Side-chain recognition between a minibinder and a bacterial conserved domain protein

The target is a conserved domain protein from the Terrabacteria group of bacteria. The binder is a largely helical miniprotein of 74 residues.

Target sequence: MMWVIRAGQNSGFYDKYLRTSRVYIPWDGYKFDLSSIKERADFRAVVEKEKKMDNRTSVSNWAGQLFTFTQEIQTGDYVLIPSKGSRNYCLAKITGAYSFDEKEPDKLYHSRPIEILLKDIPRDIFSQSVIYSLGAFRTIFRAKHEDEIMNTIKKWKEAHR

Starting binder: GDFYDYEYNDKASIRRFLRLLRQMEEEDAFDVLVFYVNGDDEPMSPADRANLRSLFRAYRATGDDTGLLEVFLP

A model of the two together, with the target as the first chain:
């Protein structure tokens, strides 16, 4: 399985993710451990309490992303981390479980360890359909076209080594 | 083309995206909106889709993007 995890607004946390070899939920709030919440439906109550949202689509969107990060992503899954400023991606692999650290700087309480596999992958090597599919306005979401993406990265890596 | 450049979540970028959608035929624009909210994931529930359409129609009529921005911005 392959996921996209954005490093906050304008990729502001991108350097931290690479430096610490971790991906995070880059949102304010949720200063409590989410690991005991197992069901997507239970994350809706978490979002509603934390953000006082009335908009059901917003609640579903945020709840789904919390569920994906904490419960759906598995060790061994791939992650693409975009860098807006450089217009490129970092390819990584999830190496461990979700954890919560209330003392983490920058309110980045929620994280998972990663292994960095390849940096500075140019956005423009991908097909238009891949780029369009990676363009969803979510922080944490499934990347479709995993096989095409991996083949494209392999070809690029071979051509530039 | 124009949608190719809207891969990042910030208020200015989302507002530019929404202004482009406002210039399109409503049903075509809404299909694009759904894709950018949901991605290539499992289909949005009928109730969430109906709510999003309501927010989009309100935006098209009045220019008030408050509900749509809430969907996209943490």
């Amino acid at each position: 399985m392959m996921w996209v995890i954005r490093a906050g607004q304008n990729s502001g946390f991108y350097d931290k993710y690479l430096r610490t070899s971790r991906v995070y939920i880059p949102w304010d709030g949720y200063k409590f451990d989410l690991s005991s919440i197992k069901e997507r439906a239970d994350f809706r109550a978490v979002v509603e309490k934390e953000k006082k949202m009335d908009n059901r689509t917003s609640v579903s969107n945020w709840a789904g992303q919390l569920f994906t990060f904490t419960q759906e992503i598995q060790t061994g899954d791939y992650v693409l981390i975009p860098s807006k400023g450089s217009r490129n991606y970092c390819l990584a692999k999830i190496t461990g479980a979700y954890s919560f650290d209330e003392k983490e700087p920058d309110k980045l309480y929620h994280s998972r360890p990663i292994e960095i596999l390849l940096k500075d992958i140019p956005r423009d090597i991908f097909s238009q359909s891949v780029i369009y599919s990676l363009g969803a306005f979510r922080t944490i979401f499934r990347a479709k076209h995993e096989d095409e993406i991996m083949n494209t990265i392999k070809k690029w890596k071979e051509a530039h080594r | 083309g124009d949608f190719y450049d809207y891969e990042y979540n910030d208020k200015a970028s989302i507002r530019r995206f929404l202004r482009l959608l406002r210039q399109m035929e409503e049903e075509d624009a809404f299909d694009v909106l759904v894709f950018y909210v949901n991605g290539d994931d499992e289909p949005m529930s009928p109730a969430d889709r109906a709510n999003l359409r309501s927010l989009f129609r309100a935006y098209r009529a009045t220019g008030d993007d408050t509900g749509l921005l809430e969907v996209f911005l943490p």

The target's site includes a helix beginning near Arg56, a loop around Phe137, and a neighboring patch with Arg6, Lys84 and Arg123. All structures here are computed, and every effect on binding is a prediction drawn from the modelled interface, not a measurement. Each candidate mutates the binder that is the running best, initially the starting design, and is compared with it.

1. With E70K/V71F, predicted affinity falls sharply. In the binder's fifth helix, Glu70 originally lies against target Met53 and hydrogen-bonds to Ser58, while Val71 rests on Thr57 and Ser58. The candidate cannot be placed reliably on the target. Charge reversal beside a basic site or crowding by the new ring could be responsible, and both mutations are dropped.

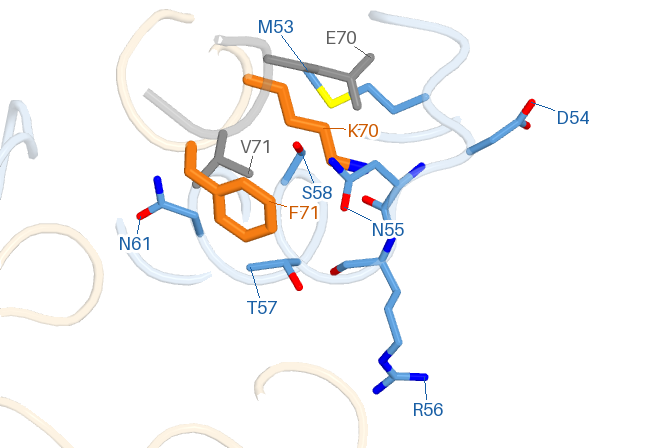
E70K/V71F laid onto the earlier pose near target Met53, Thr57 and Ser58, with old side chains gray, new ones orange and target residues blue. These views use one predicted model apiece and draw its polar contacts as dashes; the text follows the consensus of the predictions, so the two can differ.

2. D5W/A47E leaves predicted affinity about the same. Asp5, in the binder's first helix, only grazes target Arg87, and tryptophan finds no lasting partner. In the fourth helix, glutamate leans on target Arg56 as alanine does, without forming a salt bridge. Neither side chain appears to add anything, and neither is kept.

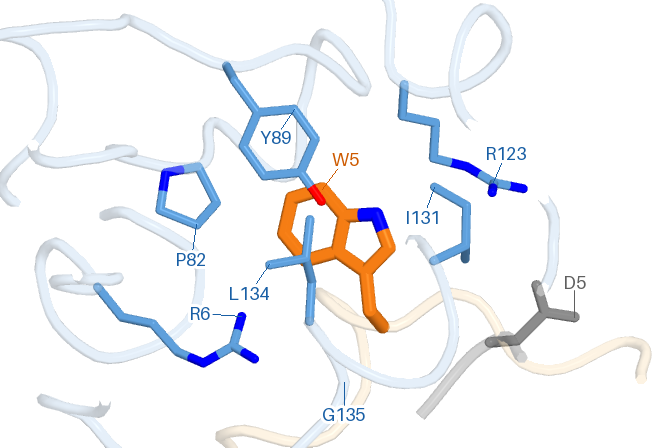
D5W near target Arg6, Tyr89 and Arg123, with the old binder laid onto the new pose.

3. A47V/E70Y brings a large fall in predicted affinity. Binder Ala47 ordinarily touches target Arg56, and Glu70 sits against Met53 and Ser58, but this candidate has no dependable binding pose. Because position 47 has already accepted a larger residue, suspicion leans toward the loss of Glu70, although valine's poorer fit in helices may contribute.

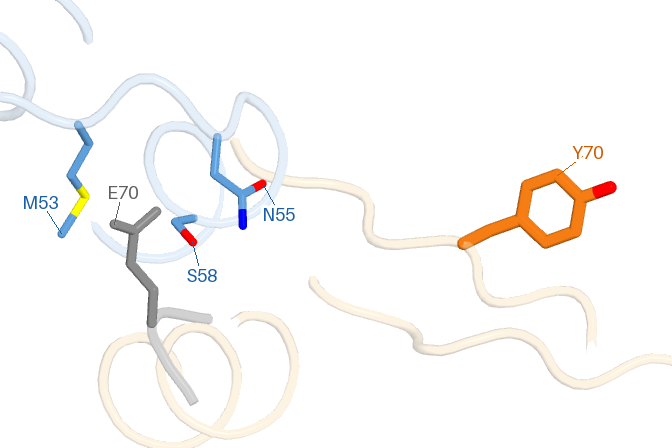
E70Y laid onto the earlier pose beside target Met53, Asn55 and Ser58.

4. Predicted affinity falls with Y8R/V71S. Tyr8, in the loop after the binder's first helix, packs along target Pro82, Ser83 and Lys84; arginine merely brushes target Asn10 and Phe137. Serine at 71 retains a backbone hydrogen bond to target Asn61 but gives up valine's packing on Thr57 and Ser58. Either lost nonpolar contact or added positive charge near basic residues could explain the decline.

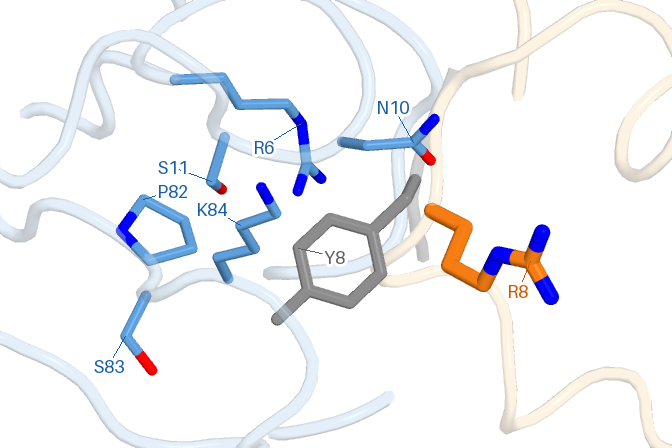
Y8R among target Arg6, Asn10, Pro82, Ser83 and Lys84.

5. For N9L/V71I, predicted affinity rises. In the binder's first loop, Asn9 touches target Phe137 and hydrogen-bonds to its backbone; leucine trades that bond for broader packing across Arg6, Phe137, Arg138 and Thr139. Isoleucine at 71 keeps valine's hold on target Thr57 and Ser58 and also packs against Asn61. Both plausibly bury more nonpolar surface, though their shares cannot be separated. This candidate becomes the running best.

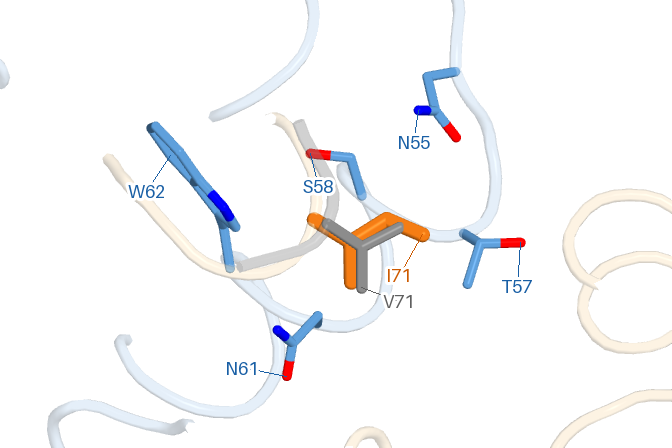
V71I beside target Thr57, Ser58, Asn61 and Trp62.

6. A47G/G67H lowers predicted affinity. Without its methyl group, binder position 47 nearly loses touch with target Arg56. Histidine at 67, in the fifth helix, preserves glycine's backbone hydrogen bond to target Asn55 and adds no contact. The binder's Asp10 also loses its salt bridge to target Lys84. Thinner packing and a more flexible fourth helix are possible causes, but histidine may share the blame.

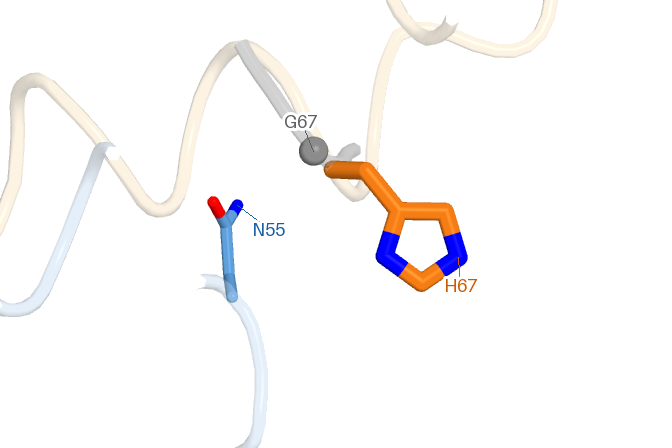
G67H next to target Asn55.

7. Predicted affinity holds roughly steady with Y8F/L9M. In the binder's first loop, phenylalanine still lies against target Lys84 but lacks tyrosine's hydrogen bond to that residue's backbone. Methionine retains only Phe137 among leucine's target partners. The loop seems tolerant of these similar side chains despite the reduced contact, and the running best stands.

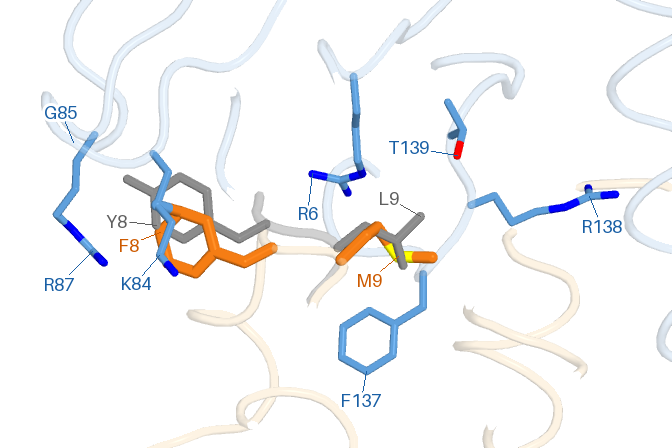
Y8F/L9M near target Arg6, Lys84, Phe137 and Arg138.

8. E42S makes no appreciable difference to predicted affinity. Glu42, in the loop between the binder's third and fourth helices, makes only glancing contact with target Arg40, and serine has no stable partner. An acid this loosely engaged probably contributes little. Glutamate stays.

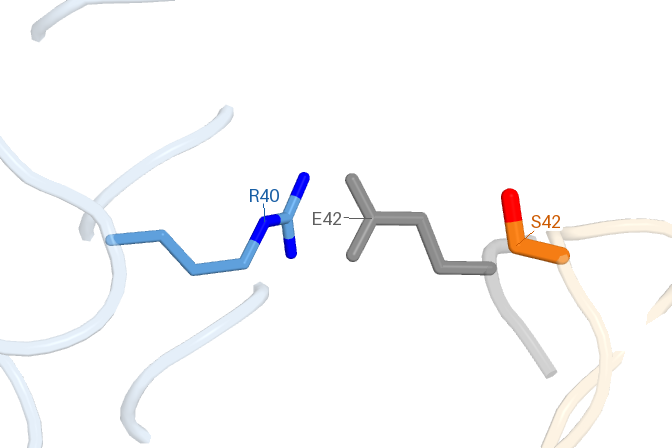
E42S near target Arg40.

9. With Y6F/F17K, predicted affinity is essentially unchanged. Tyr6, in the binder's first helix, has no persistent contact in the running best, whereas phenylalanine settles against target Arg6, Gly135 and Phe137. In the second helix, lysine touches target Phe137 as Phe17 does, presumably through its hydrocarbon stem. Binder Glu7, however, loses its salt bridge to target Arg123. Gains and losses may cancel, and the pair is not retained.

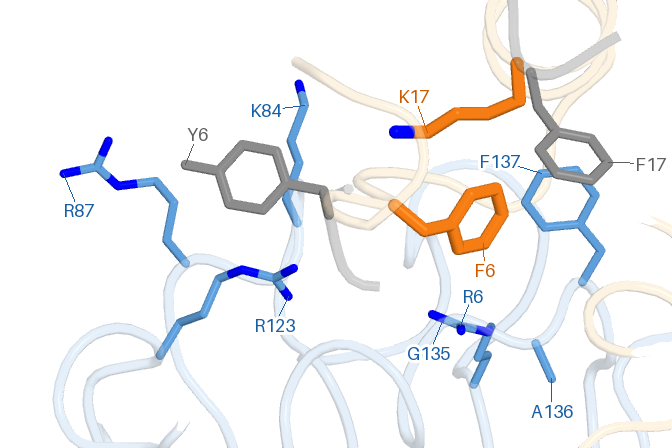
Y6F/F17K around target Arg6, Gly135 and Phe137.

10. Predicted affinity drops steeply with D10E/L52I. Asp10, in the binder's first loop, touches target Asn10 and pairs with Lys84. Leu52, in the fourth helix, starts out packed against target Thr57. The mutations look conservative, yet no convincing complex emerges. A longer acid may misplace its charge, or branching close to the backbone may disturb the helix; the contacts cannot settle which.

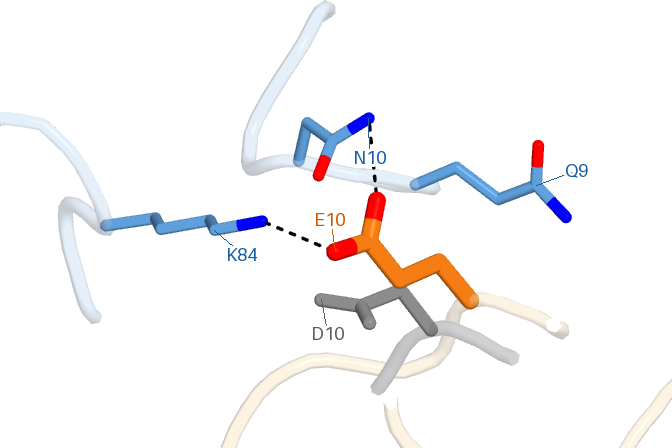
D10E near target Gln9, Asn10 and Lys84.

11. S13D/D48E produces a fall in predicted affinity. In the binder's second helix, aspartate replaces an unengaged serine and forms a salt bridge with target Lys84. In the fourth helix, Glu48 keeps aspartate's hydrogen bonds to target Thr57 and Ser60, but its salt bridge moves from Arg56 to Arg44 and it no longer packs on Thr57. The new ion pairs may be poor compensation for the shorter acid's fit.

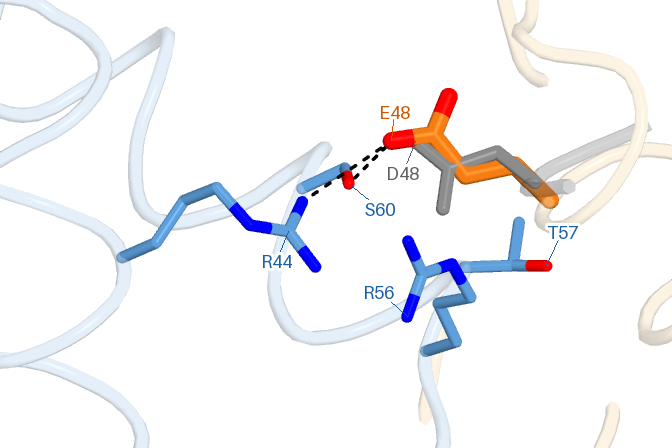
D48E among target Arg44, Arg56, Thr57 and Ser60.

12. Under D48N alone, predicted affinity falls. Asparagine nearly matches the shape of binder Asp48 and still hydrogen-bonds to target Thr57 and Ser60. However, the salt bridge to Arg56 becomes an ordinary hydrogen bond, and packing on Arg56 and Thr57 fades. Together with the glutamate variant, this suggests that the position needs both negative charge and a short reach.

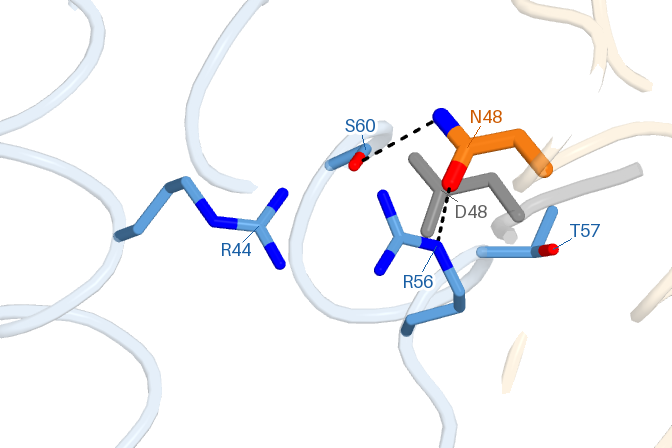
D48N beside target Arg56, Thr57 and Ser60.

13. N51W causes a large fall in predicted affinity. From the binder's fourth helix, Asn51 hydrogen-bonds to target Asn55 and Thr57 while resting on Arg56. Tryptophan keeps only the Arg56 contact. This single mutation shows the position to be sensitive, most likely because a compact amide satisfies polar groups that a bulky indole cannot.

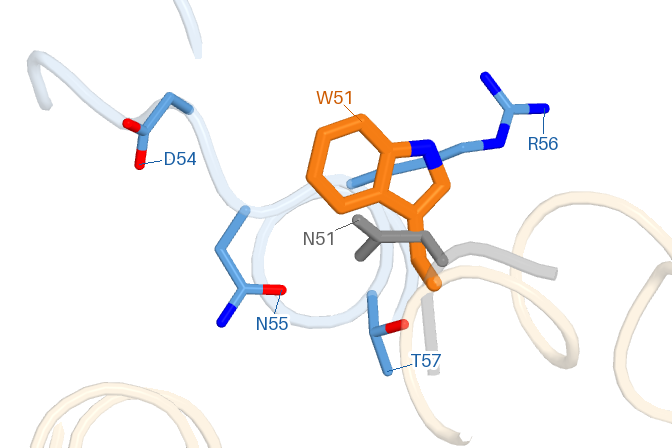
N51W near target Asn55, Arg56 and Thr57.

14. With L52Y/E70T, predicted affinity falls a long way. The mutations replace binder Leu52, in the fourth helix, and Glu70, which here lies on target Met53 and Ser58 and hydrogen-bonds to Asn55. No trustworthy pose results. Threonine may be too short to do glutamate's job, or tyrosine too large for leucine's space. Both positions have figured in earlier steep declines, always with a second mutation.

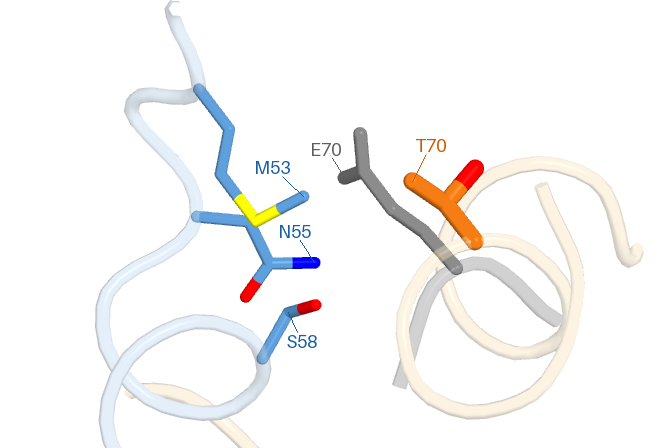
L52Y/E70T laid onto the earlier pose, showing position 70 near target Met53, Asn55 and Ser58.

15. Y36K raises predicted affinity. Tyr36, in the binder's third helix, packs against target Tyr132, Gly135 and Phe137. Lysine gives up the Tyr132 contact, keeps both the packing and the backbone pairing with Phe137, and adds a hydrogen bond to the backbone of Gly135. Its flexible stem and terminal amine seem to suit a loop offering a ring beside an accessible carbonyl. This candidate becomes the running best.

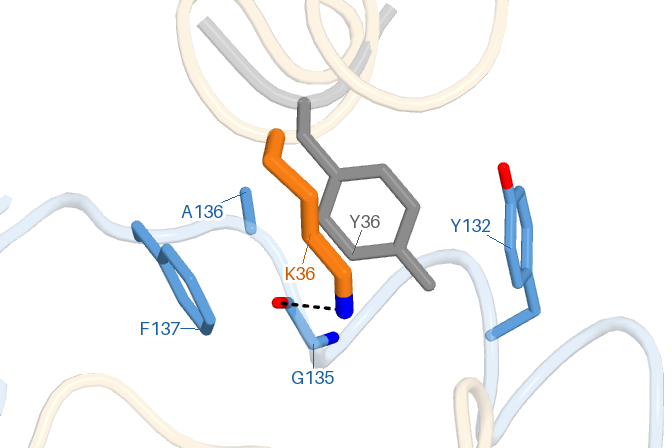
Y36K beside target Tyr132, Gly135 and Phe137.

16. Predicted affinity is little altered by Y4R. In the binder's first helix, arginine keeps tyrosine's backbone hydrogen bond to target Arg123 and exchanges packing on Tyr132 for packing and a hydrogen bond with Gln128. The trade appears even, so tyrosine remains.

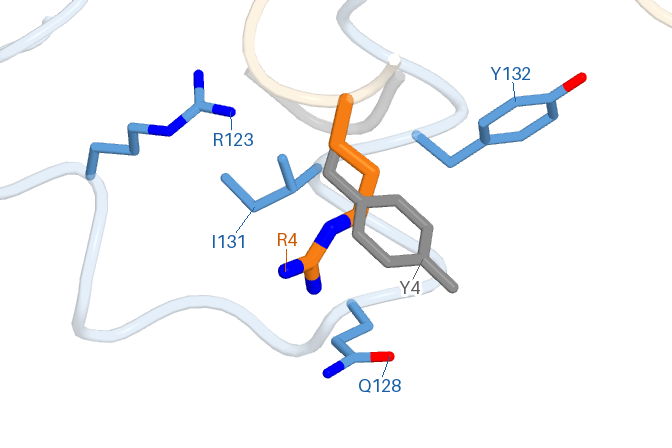
Y4R near target Arg123, Gln128 and Tyr132.

17. With Y8E/D10N, predicted affinity rises. In the running best, binder Tyr8 has shifted to lie against target Arg6, Phe137 and Arg138; glutamate instead rests on target Asn10 and Gly85. Asparagine at binder position 10 keeps aspartate's hydrogen bond to target Asn10 and now packs against that residue instead of Gln9. Nearby, binder Glu7 regains hydrogen bonds to target Arg6 and Tyr89. Relocating the negative charge may seat the loop better, though neither mutation can be credited alone. Both are kept.

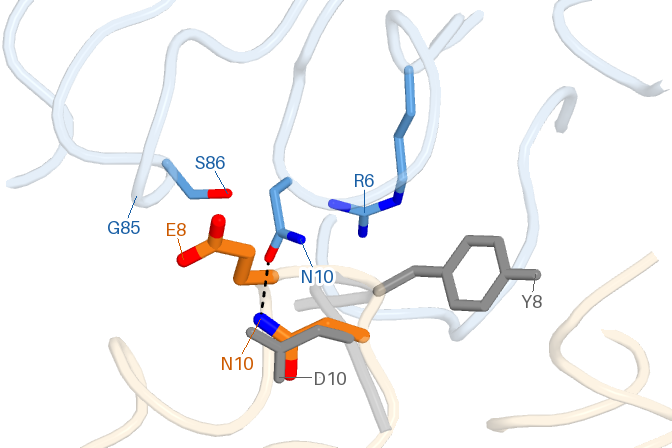
Y8E/D10N near target Arg6, Asn10 and Gly85, with the old binder laid onto the new pose.

The best design overall is candidate 17, carrying Y8E/N9L/D10N/Y36K/V71I. Its predicted affinity is far above that of the starting binder, and its interface is modelled with confidence.

Final binder: GDFYDYEELNKASIRRFLRLLRQMEEEDAFDVLVFKVNGDDEPMSPADRANLRSLFRAYRATGDDTGLLEIFLP

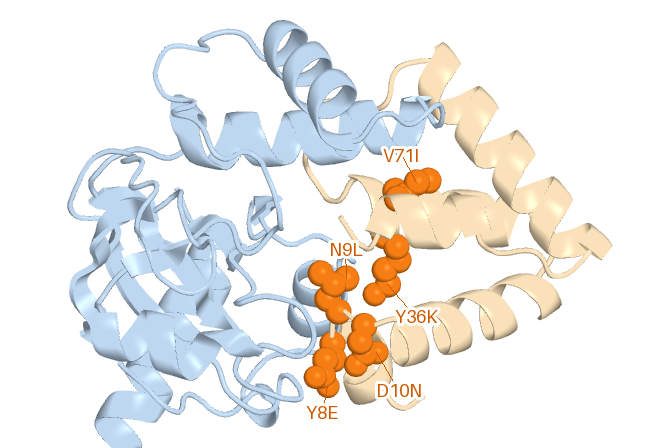
The final complex, with the target pale blue, the binder pale orange and side chains that differ from the start as orange spheres.

Against the target's Asn55 to Trp62 stretch, the predictions favor a close, largely polar fit. Binder position 48 prefers aspartate, paired with target Arg56 and Ser60, and position 51 suits asparagine, bonded to Asn55 and Thr57. A medium-sized aliphatic residue such as isoleucine fits at 71. Binder Glu70 and Leu52 are best preserved, although the evidence for these three positions comes from paired mutations.

Around target Phe137, the predictions favor nonpolar contact from binder Leu9, Ile14, Phe17 and Phe72, with lysine at 36 reaching the target's Gly135 backbone. In the binder's first loop, they favor Glu8 and Asn10 together, next to a Glu7 that pairs with target Arg123. Binder positions 4, 5 and 42 look permissive.

The changes to avoid are bulk at binder position 51 and lengthening or neutralizing the acid at 48. Glycine at 47, arginine at 8, glutamate at 10, and serine or phenylalanine at 71 are also suspect, though none was tested alone. Despite the target's many basic residues, the predictions favor precisely placed charges over simply adding acids.